# Fitting a minibinder to the strands of a Halobacillus GRAM domain

The surface to cover on this Halobacillus GRAM domain-containing protein is made mostly of β-strands, with exposed aromatic side chains, a methionine and several lysines. A 92-residue minibinder lies against it, mainly using its own strands.

Target sequence: MLCSQPIVWKTRTIEDNQQFYVEENSSIDLYEDQVVTPSESISMENIFDVSFKKFSGESGLLYLHTNQGVKTYMVKESPFTWIETFHQYK

Starting binder: GKLINVFVFVEDLDGEDEDDVEIYIFEVLVDENGLNESSLSEVAKKVAEEQLGLTVLEVLDAERDYGNIIVTIRAVDSKGNTYRLYLVFDLN

However reasonable they look, the structures and binding effects here are computed, not measured. Each mutant is built from and compared with the template, meaning the best design so far. Mutations are always in the binder.

## The patch around target K53 and F55

The first mutant combines D65E and W in place of Y86 (Y86W), and its predicted binding is stronger. On binder strand 3, E65 keeps the aspartate's packing and its hydrogen bond to target Y63, and adds a salt bridge to target K53, probably through its longer reach. On strand 5, W86 gives up a hydrogen bond to the backbone of target F55 but packs against both F55 and S56. Binder N68 loses its bond to target Y63. Either mutation could be responsible, and both enter the template.

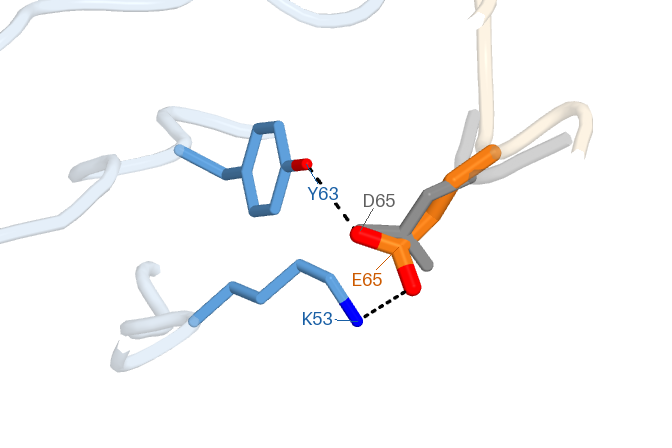
D65E is shown with the old side chain in gray, the new one in orange, and target K53 and Y63 in blue. Throughout, dashed lines are the polar contacts of just the one model drawn; the text follows the consensus of the predictions, so the two can differ.

## The binder's sheet, from target K10 across to Y63

With F7L, I25R and Q51E, predicted binding is much weaker. L7 on strand 1 still meets target M74, and helix position 51 makes no lasting contact either way. On strand 2, I25 rests against target K10 and M74, whereas R25 only grazes K10, T11 and Y21. Lost packing may explain the drop in this pose.

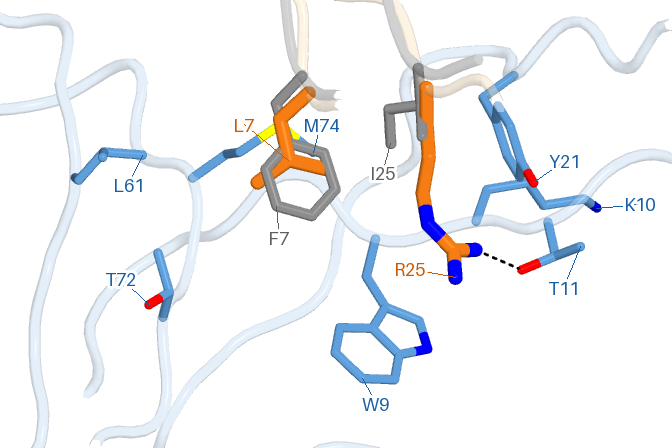
I25R and F7L are shown with target residues including K10, Y21 and M74.

Pairing F7L with D19N leaves the prediction about level. Leucine again keeps the contact with target M74, while N19, in a loop, gains a hydrogen bond to the backbone of target E58. This suggests F7L alone does not account for the previous drop. Neither mutation is kept.

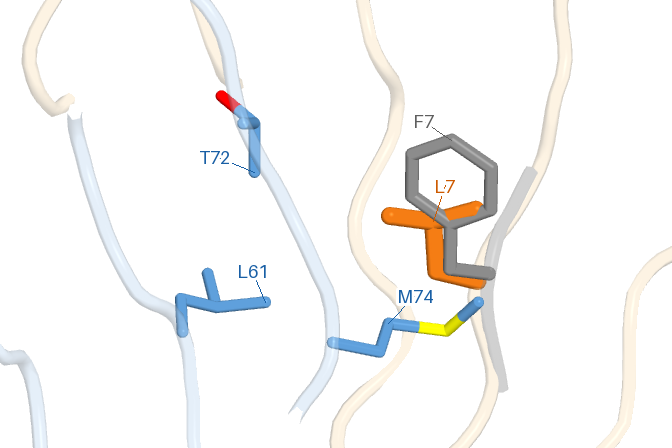
F7L is shown beside target L61, T72 and M74.

The V21W, I25Y and N68S mutant ranks far lower. W21 adds contacts with target S56 and K76, but Y25 trades target M74 for Y21, and the shorter S68 loses the hydrogen bond to target T72. Binder E65 also loses its bond to target Y63, leaving several possible causes.

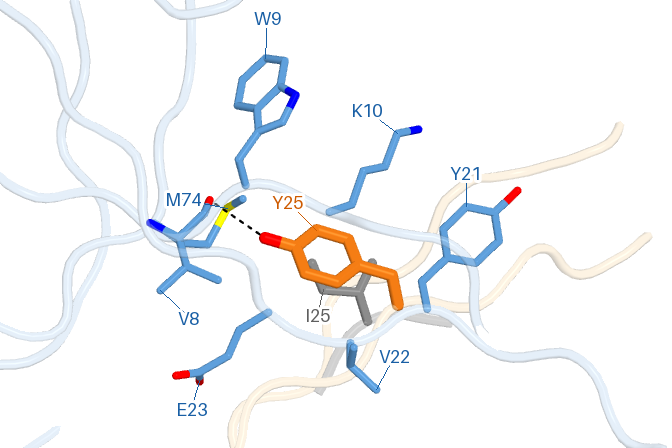
I25Y is shown among target residues including K10, Y21 and M74.

E18D with V21S makes little computed difference, so the template stands. Loop position 18 hardly reaches the target to begin with. Serine gives up valine's packing against target S59, and binder E11 loses its hydrogen bond to target S56, so these contacts appear dispensable here.

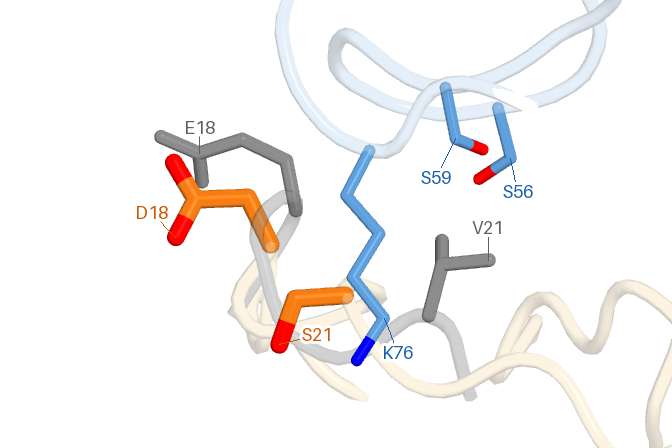
V21S and E18D are shown with target S56, S59 and K76.

Together, I25Y, E65W and I70M are expected to hurt badly. Y25 retains target M74 this time, and M70 touches the same residues as isoleucine. W65 still lies against target K53 and Y63 but makes neither the salt bridge nor the hydrogen bond. That loss may matter, though tyrosine at 25 is common to this drop and an earlier one.

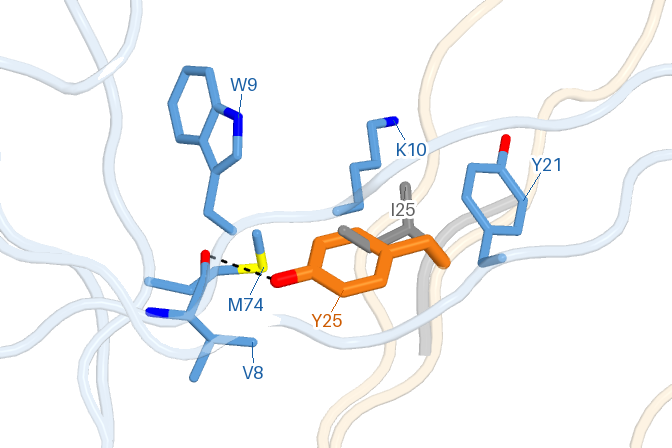
I25Y is shown with target V8, W9, K10, Y21 and M74.

The mutant carrying F9H, E63L and E65K comes out far behind in the prediction. It cannot be placed reliably on the target, so its contacts are unknown. In the template, F9 sits among target F55, L61 and M74, and both glutamates pair with target K53. A more polar ring in that greasy patch, two missing acids and a lysine facing a lysine could all contribute.

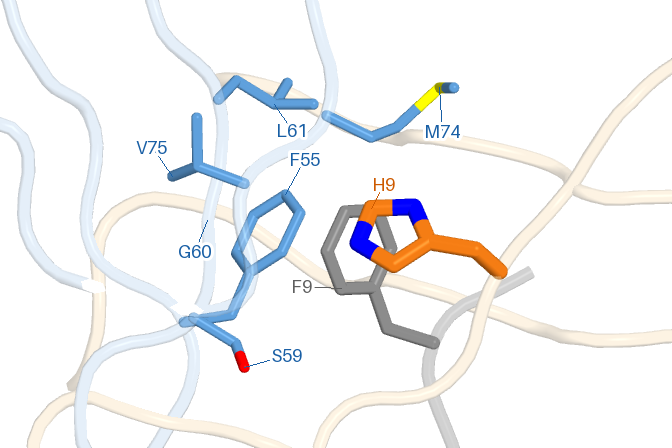
F9H, laid onto the template's pose, is shown with target residues including F55, L61 and M74.

E22M, I25V and I70T are computed to be roughly neutral and are not adopted. M22 gives up only a glancing contact, V25 preserves packing against target K10 and M74, and T70 keeps target F55 while losing K53. Binder E65 loses its bonds to target K53 and Y63, but gains elsewhere, including a salt bridge from binder E27 to target R12, may compensate.

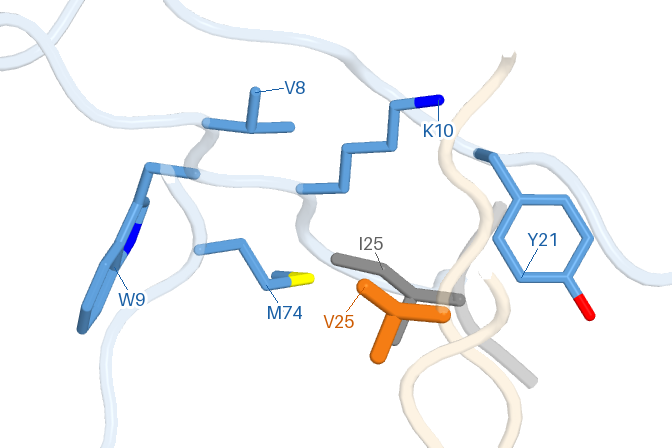
I25V is shown near target residues including K10 and M74.

F9L, I25R and Q51E come out ahead in the prediction, and all three join the template. The binder shifts its pose. The smaller L9 keeps target F55, S59 and M74 but releases G60 and L61. R25 lies against target W9 and forms a backbone-to-backbone hydrogen bond with K10, while E51 now makes a salt bridge with target R12. Binder F7 and I23 also reach target W9, and binder E22 pairs with target K10.

The same I25R and Q51E rank far lower when accompanied by F7L. Perhaps shrinking position 9 while keeping F7 permits a pose in which they become useful.

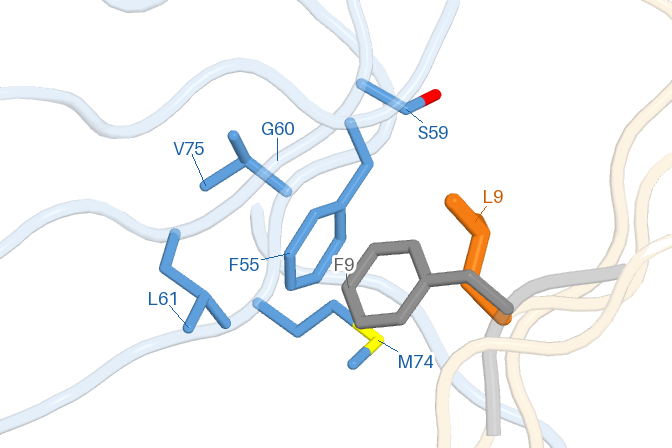
F9L is shown with target residues including F55, S59, L61 and M74.

## Binder strand 2 beside target W9 and K76

E11K with I23L is expected to hurt. K11 merely brushes target S56, where glutamate makes a hydrogen bond. L23 keeps isoleucine's partners, target W9, M74, V75 and K76, and the backbone bond to K10. Elsewhere, the backbone of binder V21 gains a hydrogen bond to target K76, but binder E22 loses its salt bridge to that lysine and binder L9 leaves target F55.

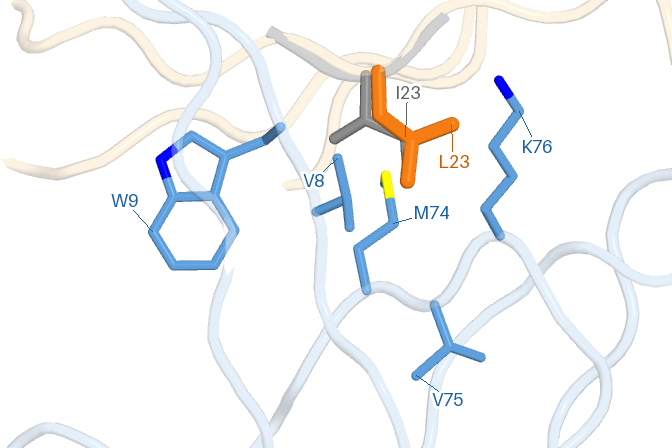
I23L is shown with target V8, W9, M74, V75 and K76.

Combining K2R, E22D and I23L is computed to be strongly unfavorable. Position 2 makes no stable contact. Binder E22 bridges target K10 and K76, whereas the shorter aspartate pairs only with K10 and no longer packs against it. Binder L9 again loses target F55.

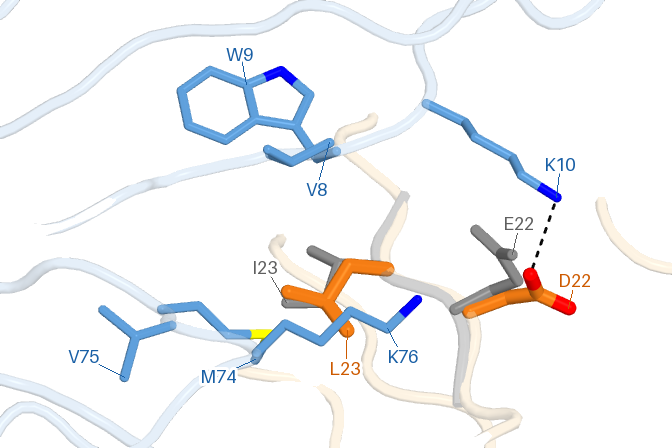
I23L and E22D are shown with target residues including W9, K10 and K76.

Predicted binding is weaker for D19N plus I23L. N19 replaces a close approach of like charges at target E58 with a hydrogen bond to its backbone, which looks helpful. However, the salt bridge between binder E22 and target K76 disappears, and suspicion falls on the recurring leucine.

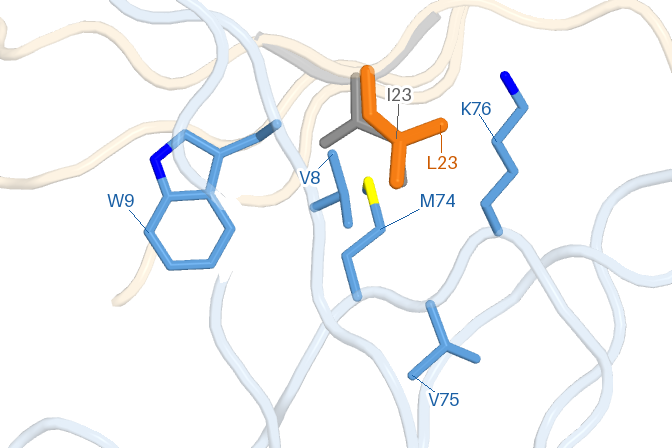
I23L is shown beside target residues including M74 and K76.

I23L and K79E together rank far lower. Loop position 79 has no persistent target contact with either charge. Binder L9 and E22 lose target F55 and K76 respectively, but the contacts do not explain why this drop is so large.

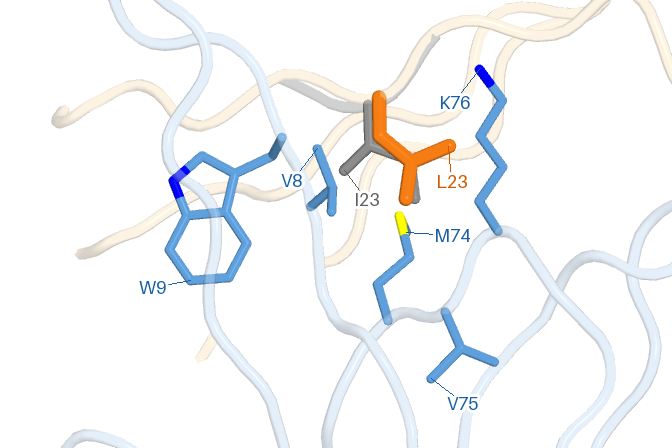
I23L is shown among target residues including W9 and V75.

With F7L, I23L and S38E, the mutant falls far behind in the prediction. Helix position 38 does not engage the target. L7 holds target M74 but loses W9, and binder L9 loses target F55. The ring at position 7 may matter more now that the pose brings it against target W9.

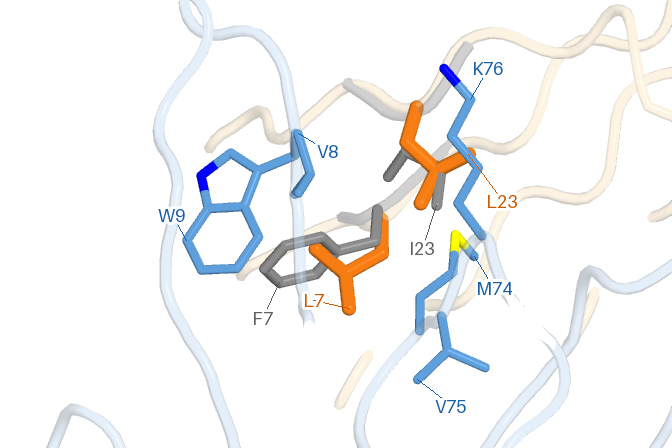
I23L and F7L are shown with target residues including W9 and M74.

F7L, I23L and L85I are computed to be unfavorable. Position 85 on strand 5 makes no lasting contact, L7 again misses target W9, and binder L9 and E22 lose target F55 and K76. The drop is smaller than the previous one despite the additional lost salt bridge, so contacts tell only part of the story.

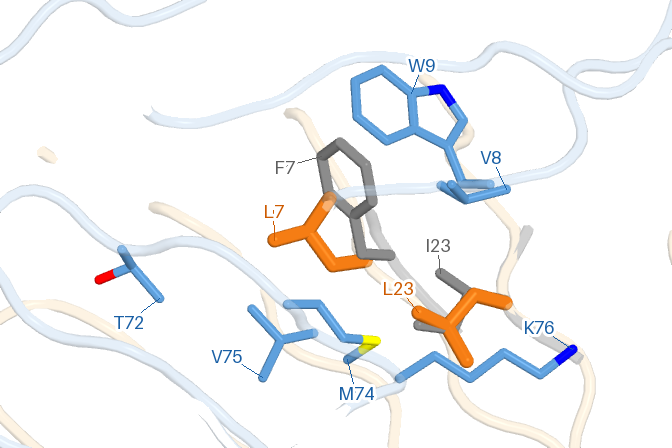
I23L and F7L are shown near target residues including W9, T72 and M74.

I23L with K46E ranks lower. Helix position 46 has no regular target partner before or after, while binder L9 and E22 show the same losses. Although I23L is never tested alone, every mutant carrying it falls behind, suggesting that isoleucine's β-branched shape seats strand 2 better.

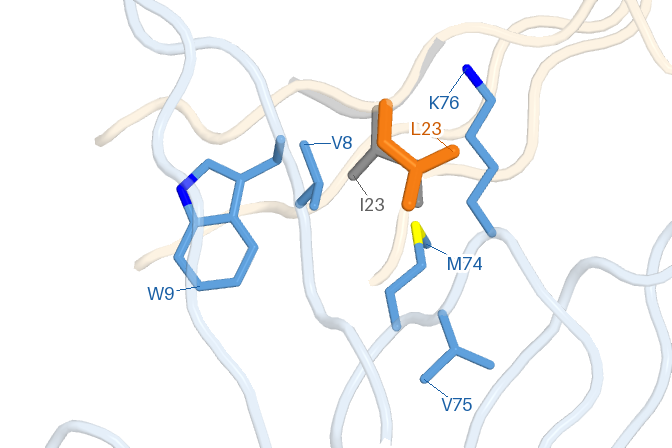
I23L is shown against target residues including V8, W9 and K76.

## What this surface wants

The best design carries F9L, I25R, Q51E, D65E and Y86W. Its interface is modelled with confidence, and its predicted binding is much stronger than that of the starting binder.

Final binder: GKLINVFVLVEDLDGEDEDDVEIYRFEVLVDENGLNESSLSEVAKKVAEEELGLTVLEVLDAEREYGNIIVTIRAVDSKGNTYRLWLVFDLN

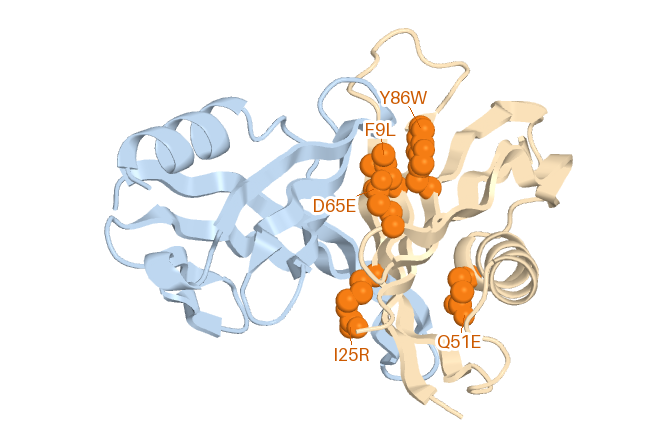
The final complex is shown with the target in pale blue, the binder in pale orange and the side chains that differ from the start as orange spheres.

The predictions favor a hydrophobic center over target W9, F55 and M74, supplied by the binder's aromatic F7 and W86 and aliphatic L9, I23, I70 and V88. Beside it, binder positions 23 and 25 pair with the backbone of target K10. Around the rim, they favor glutamates facing the target's positive charges: binder E22 toward K10 and K76, E51 toward R12, and E63 and E65 toward K53. Binder L9, R25 and E51 are best treated as a set.

The predictions argue against leucine at binder position 23, tyrosine at 25, and making position 9 polar while removing the acids facing target K53, though each warning rests on combined mutations. They also suggest rechecking conservative swaps such as F7L whenever the pose moves, because the side chain may have acquired a new partner.